Designing a minibinder against an ArsD family protein

A phenylalanine sits at this site on the target, an arsenic metallochaperone ArsD family protein from Burkholderiales, between an arginine-bearing loop and a helical surface of mixed nonpolar and charged residues. The binder is a 91-residue miniprotein that faces it with helices 1 and 3. All structures and binding changes described here are a computational model's predictions, not experimental observations.

Target sequence: MARIQIFESARSEAGRNVQNRLEAMAEVARAREQGADIEHYEFASDAPEFLRDAQVKAYIDTAGADALPLVLVDGKQTLAGRYPTRAELARWGGLSIVKVHADSVNCCSGGNCG

Starting binder sequence: SPKFVSYRIRWKLDKALSEFLEGKISEKELAWEIEKYGLSSTQKLQVARVFLKFGKMVGAIEKVESFFKNLLSPEEFKKFKEIKEEVKREN

Predicted starting complex, target first:
Amino acid sequence: MARIQIFESARSEAGRNVQNRLEAMAEVARAREQGADIEHYEFASDAPEFLRDAQVKAYIDTAGADALPLVLVDGKQTLAGRYPTRAELARWGGLSIVKVHADSVNCCSGGNCG
Amino acid sequence: SPKFVSYRIRWKLDKALSEFLEGKISEKELAWEIEKYGLSSTQKLQVARVFLKFGKMVGAIEKVESFFKNLLSPEEFKKFKEIKEEVKREN
């Protein structure tokens, strides 16, 4: 199970799309509730965390905070410039997607229970 | 908004703090980096909160406090002390 670190900013190009950002943060919260090891860092609130990691510092020095989000998985840069999807979070976090799809499919147990 | 320092300036100030704590720049150099932007009292206290969180992380809250005691007015420093206690209680 990998450790996921998400460095992002509400004022970045991607983060200014408020609906997309809120949806992504809800997906992060959902993945955490399901057991994924995810840490979330916001640029304005958590600047020391951004400075603690050399890759994050170099990314911002080079591309600017506008180029966030930056996602590290087990300390390795894995995604940049957009928020991760539910499927990506589940894959990196070692979660099963089958539980989500099973609820949406009317199997015989759902319709046949009656 | 006048409550928030731009992210570009914030990044430069946070890097200056990091260098100060590492001994790469002097207290006077850090003060200059902050004062050249003409920050309001609210903006300076916002920067101070971030600096205190960094100081807590690296065990240097007292060094950050000493710095801001010299930088801030007595009224601003009173508010700084409240922020310091808030940051110390977090997590």
């Amino acid at each position: 199970m990998a450790r996921i670190q998400i460095f992002e900013s509400a004022r970045s190009e991607a983060g200014r799309n408020v609906q997309n950002r809120l949806e992504a943060m809800a997906e992060v919260a959902r993945a955490r509730e399901q057991g994924a090891d995810i840490e979330h860092y916001e640029f304005a609130s958590d600047a020391p965390e951004f400075l603690r990691d050399a890759q994050v510092k170099a990314y911002i020095d080079t591309a600017g905070a506008d180029a966030l989000p930056l996602v590290l998985v087990d300390g390795k840069q894995t995604l940049a410039g957009r928020y991760p999807t539910r499927a990506e979070l589940a894959r990196w976090g070692g979660l099963s997607i089958v539980k989500v799809h099973a609820d949406s499919v009317n199997c015989c147990s759902g319709g046949n229970c009656g | 908004s006048p409550k928030f320092v731009s992210y570009r300036i914030r990044w430069k100030l946070d890097k200056a703090l990091s260098e100060f704590l590492e001994g790469k720049i002097s207290e006077k150099e850090l003060a200059w980096e902050i004062e050249k932007y003409g920050l309001s009292s609210t903006q300076k206290l916002q920067v101070a909160r971030v600096f205190l969180k960094f100081g807590k992380m690296v065990g240097a809250i007292e060094k950050v406090e000493s710095f801001f005691k010299n930088l801030l007015s007595p009224e601003e420093f009173k508010k700084f002390k409240e922020i310091k206690e808030e940051v110390k209680r977090e997590n």

Each design is built on the best one so far, called the parent. The first substitutes D to V at position 14 in helix 1, where the aspartate rests against target A47. It scores below the parent. The model cannot place this binder with confidence, so there are no contacts to explain why.

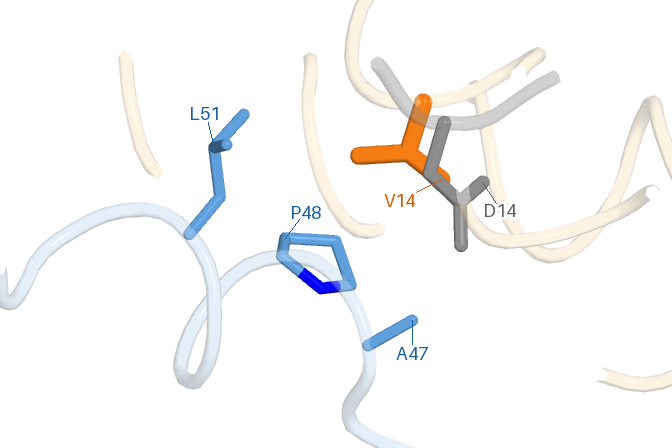
D to V at position 14 near target A47, P48 and L51, with the old side chain gray, the new one orange and target residues blue. Here and below, any dashes link polar atoms that lie close in one sampled model; some don't hold up in repeat predictions, and the text doesn't count them.

The next design changes Y to L at position 7, also in helix 1, where the tyrosine lies against target S9, R11 and F43. The modelled interaction gets much stronger, and this becomes the parent. Leucine touches target R11, F43 and A65, while binder R10 gains contact with F43 and binder F54 with target A47. A compact hydrophobic group probably lets the whole helix settle better than the bulky phenol does.

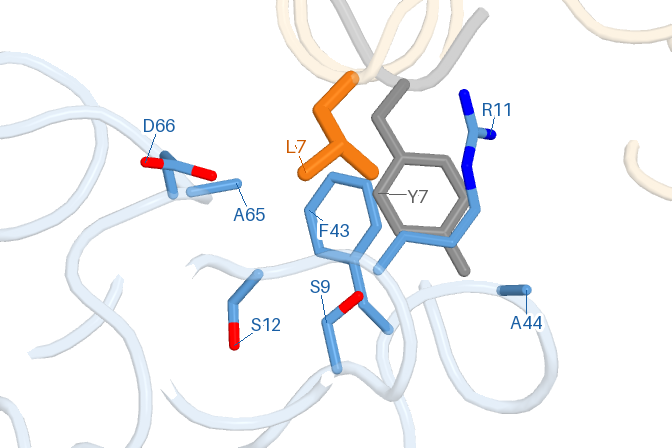
Y to L at position 7, with target S9, R11, F43 and A65.

On the leucine parent comes D to V at position 14 again, with the aspartate now only grazing target A47 and L51. This time the substitution is predicted to be advantageous and is kept. Valine meets target F43 and A47, nonpolar neighbors that plausibly suit it better than a carboxylate. Its benefit evidently depends on the residue at binder position 7, perhaps through how the helix is seated.

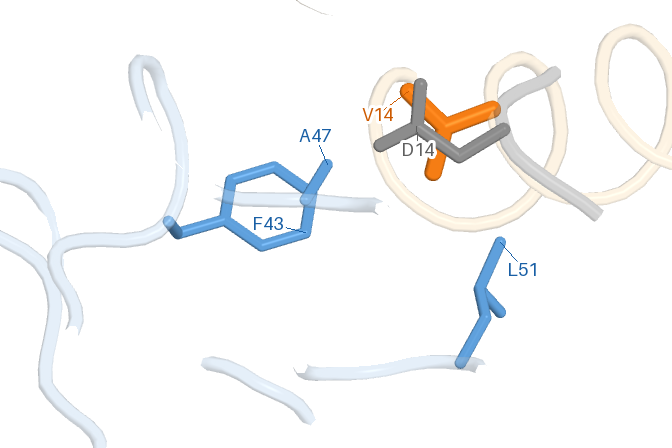
D to V at position 14, with target F43, A47 and L51.

Binder L7 now contacts target R11, S12, F43 and A65, and the following design puts L to E at position 7. It scores far below the parent and yields no reliable bound structure. Although an arginine is nearby, the likely cost is stripping water from a charge beside F43 and A65.

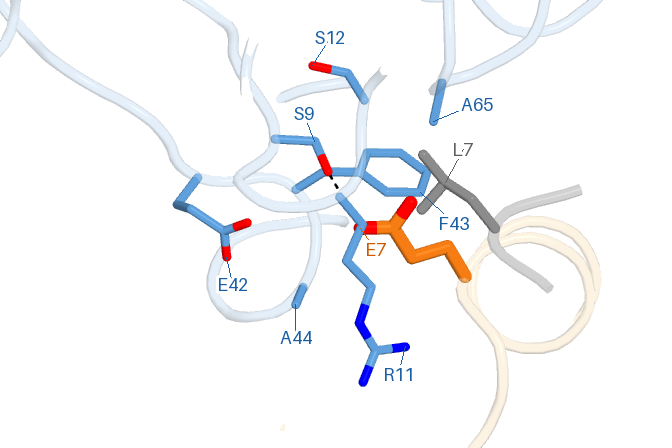
L to E at position 7, with target R11, E42, F43 and A65.

In helix 3, M to K at position 57 replaces a methionine lying along target D46, P48 and E49. The result is a better predicted binder and becomes the parent. Lysine still touches D46 and P48 and adds a salt bridge to D46, which suggests that this acidic edge rewards a long side chain with a positive tip.

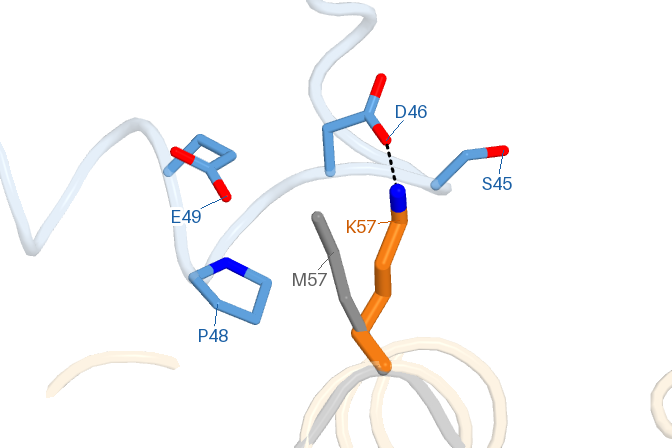
M to K at position 57, with target D46, P48 and E49.

Two substitutions then come together, F to W at position 54 and K to H at position 57. The phenylalanine covers target A47, P48 and L51, and the lysine pairs with target D46. This design is expected to be a much weaker binder, and its placement is uncertain. The indole may be too large, or the mostly neutral histidine may forfeit the salt bridge, but the two effects cannot be separated.

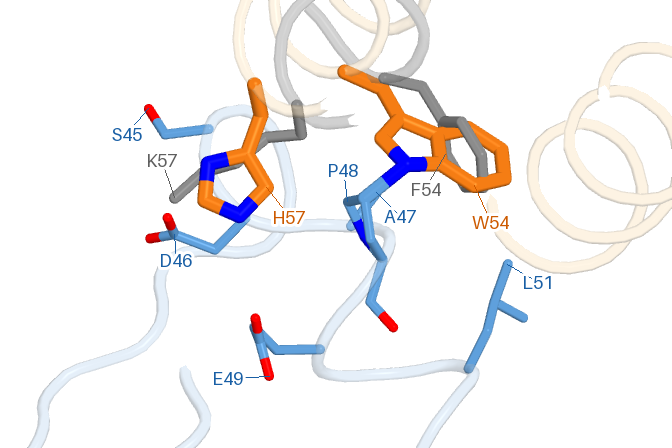
F to W at position 54 and K to H at position 57, with target D46, A47, P48 and L51.

Next is L to V at position 7, where the parent's leucine reaches target S9, R11, S12, F43 and A65. The modelled interaction gets weaker. Valine keeps F43 and A65 and picks up target D66, but loses S9, R11 and S12. It seems too short to span the space between the phenylalanine and that loop.

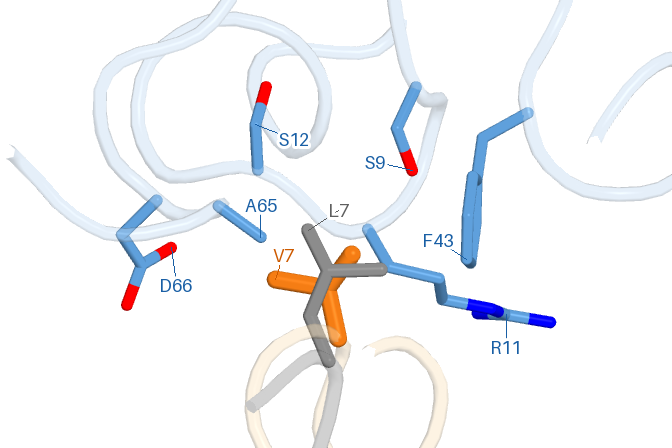
L to V at position 7, with target R11, F43, A65 and D66.

The same leucine, wedged between target F43 and the R11 loop, is replaced by L to Q at position 7. This is predicted to be damaging. Glutamine hydrogen bonds to target S9 and still touches R11, F43 and A65, but binder R10 and V14 both come away from F43. The polar bond apparently does not repay the lost nonpolar packing.

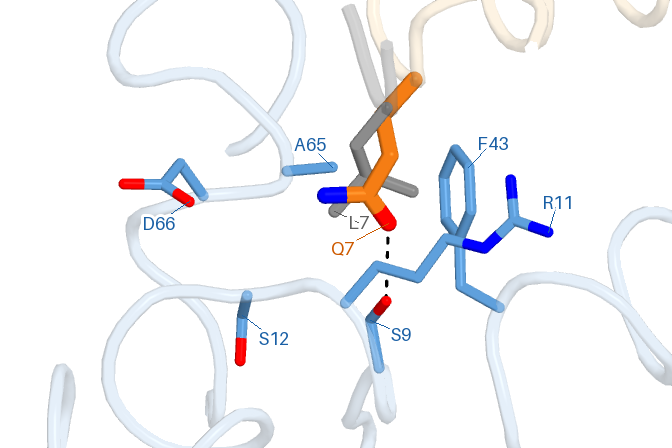
L to Q at position 7, with target S9, R11, F43 and A65.

R to K at position 10 alters a helix 1 arginine that touches target F43 and R11, bringing two positive charges close together. The substitution is predicted to be tolerated, with no clear gain, so the parent stays. Lysine contacts only F43, and any relief from repulsion may be offset by lost packing against R11.

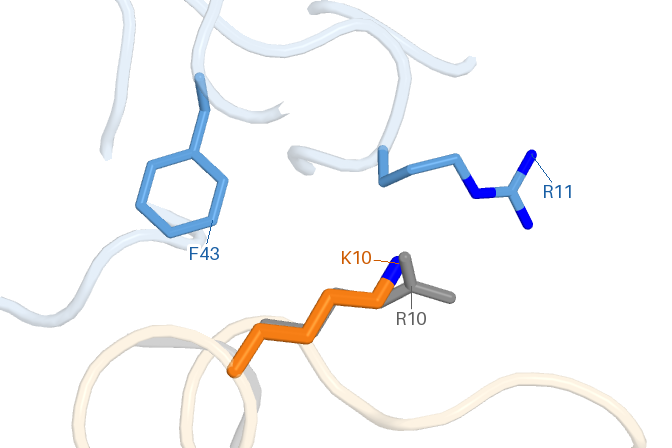
R to K at position 10, with target R11 and F43.

Another design combines R to M at position 10 with S to A at position 18. The arginine lies against target R11 and F43, while the serine, further along helix 1, just brushes target L51. The pair scores above the parent, and both are carried forward. Methionine rests on F43, and alanine remains marginal to L51. Elsewhere, binder F4 gains target R11, binder V50 gains target A44, and binder V14 shifts from F43 to L51. An uncharged side chain beside R11 could help, as could alanine's preference for helices, but neither is tested alone.

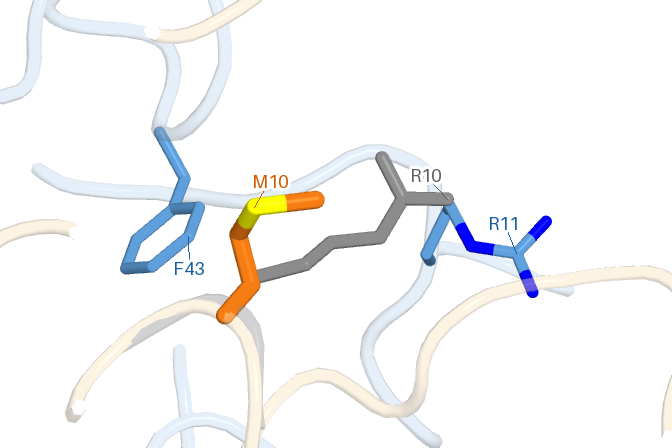
R to M at position 10, with target R11 and F43.

In the loop before helix 1, F to Y at position 4 modifies a ring that leans on target R11. Predicted binding is essentially unchanged, and phenylalanine stays. Tyrosine makes the same contact, so its hydroxyl appears to add little.

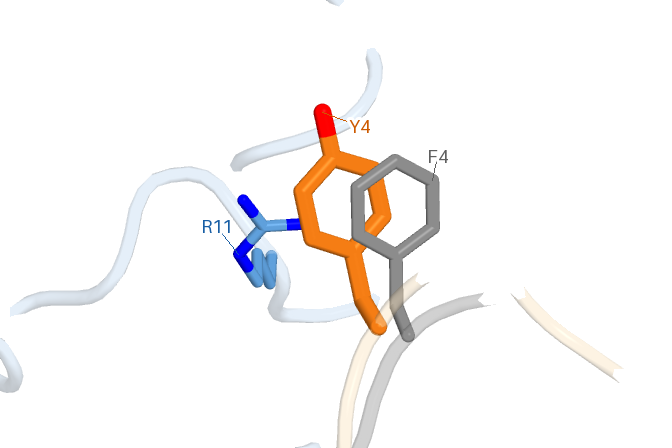
F to Y at position 4, with target R11.

W to V at position 11 replaces a helix 1 tryptophan that touches target F43, F50, L51, K57 and I60 and hydrogen bonds to target D61. This gives a poorer predicted binder. Valine reaches only F43, and binder L7 and M10 lose their contacts with that ring. The indole probably both fills this broad surface and helps position its neighbors.

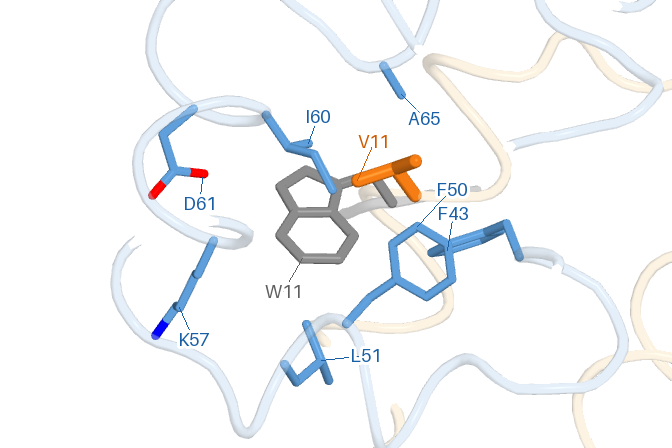
W to V at position 11, with target F43, F50, L51, K57, I60 and D61.

L to N at position 7 is then paired with V to W at position 58. The leucine contacts target R11, S12, F43 and A65, and the helix 3 valine contacts target P48. Together they score below the parent. Asparagine hydrogen bonds to target R11 and D66 but leaves F43, while tryptophan still touches only P48. Losing the leucine is a plausible cause given the other position 7 variants, though the tryptophan may contribute.

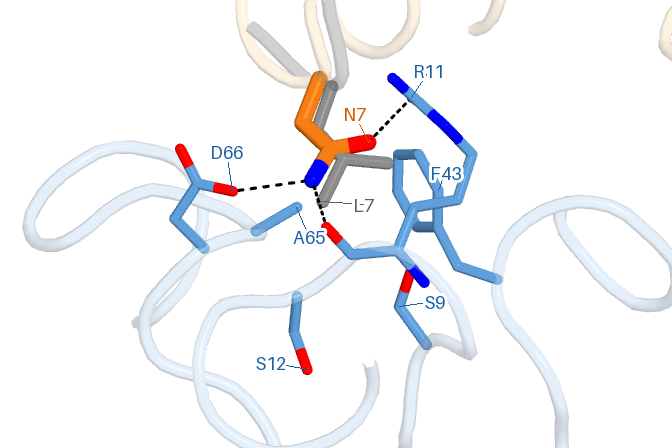
L to N at position 7, with target R11, F43, A65 and D66.

F to Y at position 54 adds a hydroxyl to the ring lying over target A47, P48 and L51. The design scores about level with the parent, which is retained. Tyrosine covers the same residues, suggesting that the shared ring does the work.

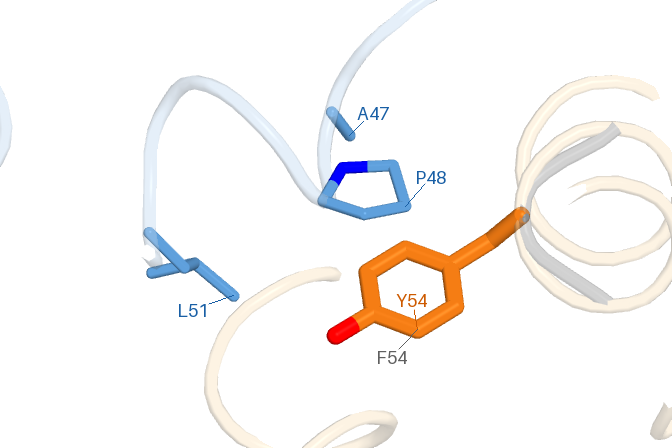
F to Y at position 54, with target A47, P48 and L51.

F to I at position 54 swaps that ring on target A47, P48 and L51 for a branched aliphatic group. The change is predicted to be severely damaging. Isoleucine touches the same residues, but binder K57 loses its packing against target D46, and binder V58 leaves P48. A flat ring of phenylalanine's size may be what seats this part of helix 3.

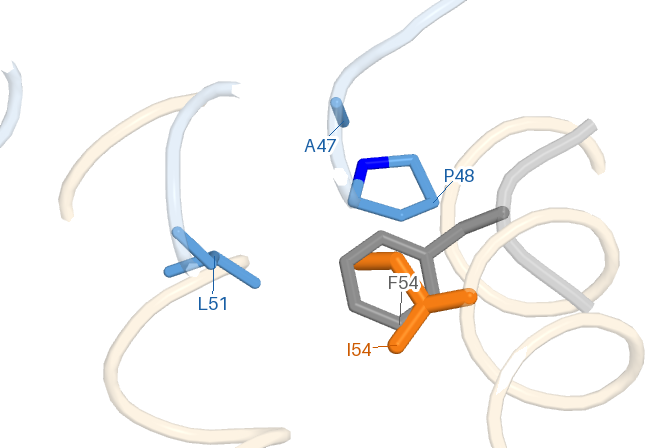
F to I at position 54, with target A47, P48 and L51.

V to R at position 14 replaces the valine beside target A47 and L51. The modelled interaction gets much weaker. Arginine touches target F43 and A47 and hydrogen bonds to the F43 backbone, and binder K57 gains a salt bridge to target E49. However, binder K15 loses L51 and binder V50 loses target A44, so the long, charged side chain probably disrupts a snug nonpolar junction.

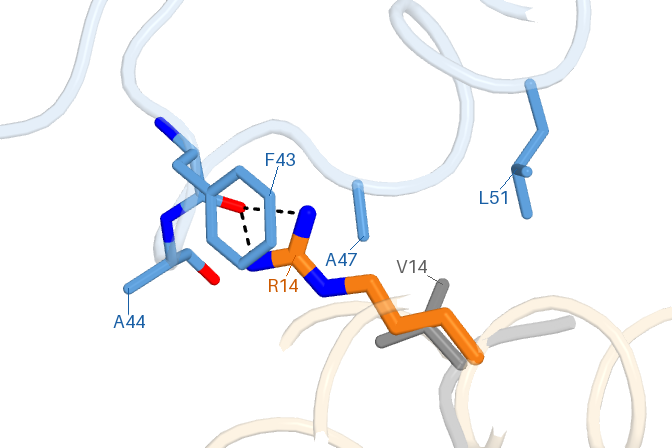
V to R at position 14, with target F43, A44, A47 and L51.

The best design overall carries L7, M10, V14, A18 and K57 in place of the starting residues. It scores far above the start, and its interface is modelled with confidence.

Final binder sequence: SPKFVSLRIMWKLVKALAEFLEGKISEKELAWEIEKYGLSSTQKLQVARVFLKFGKKVGAIEKVESFFKNLLSPEEFKKFKEIKEEVKREN

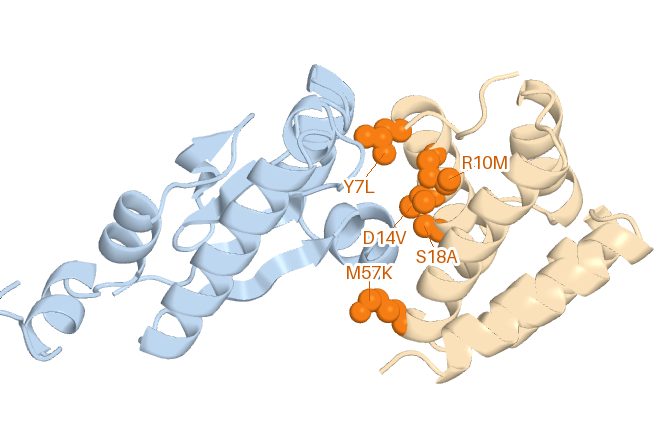
The final complex, with the target pale blue, the binder pale orange and side chains that differ from the start as orange spheres.

The predictions favor a nonpolar face on helix 1 around target F43 and L51. Binder position 7 does best with leucine, ahead of the larger, shorter and polar alternatives tried. Position 11 favors tryptophan, which packs broadly and bonds to target D61, also the salt bridge partner of binder K15. Valine suits position 14 once L7 is present, and M10 and A18 are favored as a pair.

On helix 3, the predictions favor phenylalanine or tyrosine at position 54, over target A47, P48 and L51, and lysine at position 57, beside target D46. Binder V50, K53 and V58 add contacts with target A44, S45 and P48 respectively. The things to avoid are glutamate at 7, arginine at 14, a small side chain at 11 and a branched aliphatic one at 54. In these models, new hydrogen bonds do not make up for disturbed packing at the center of the site, and charge is best placed at its acidic rim.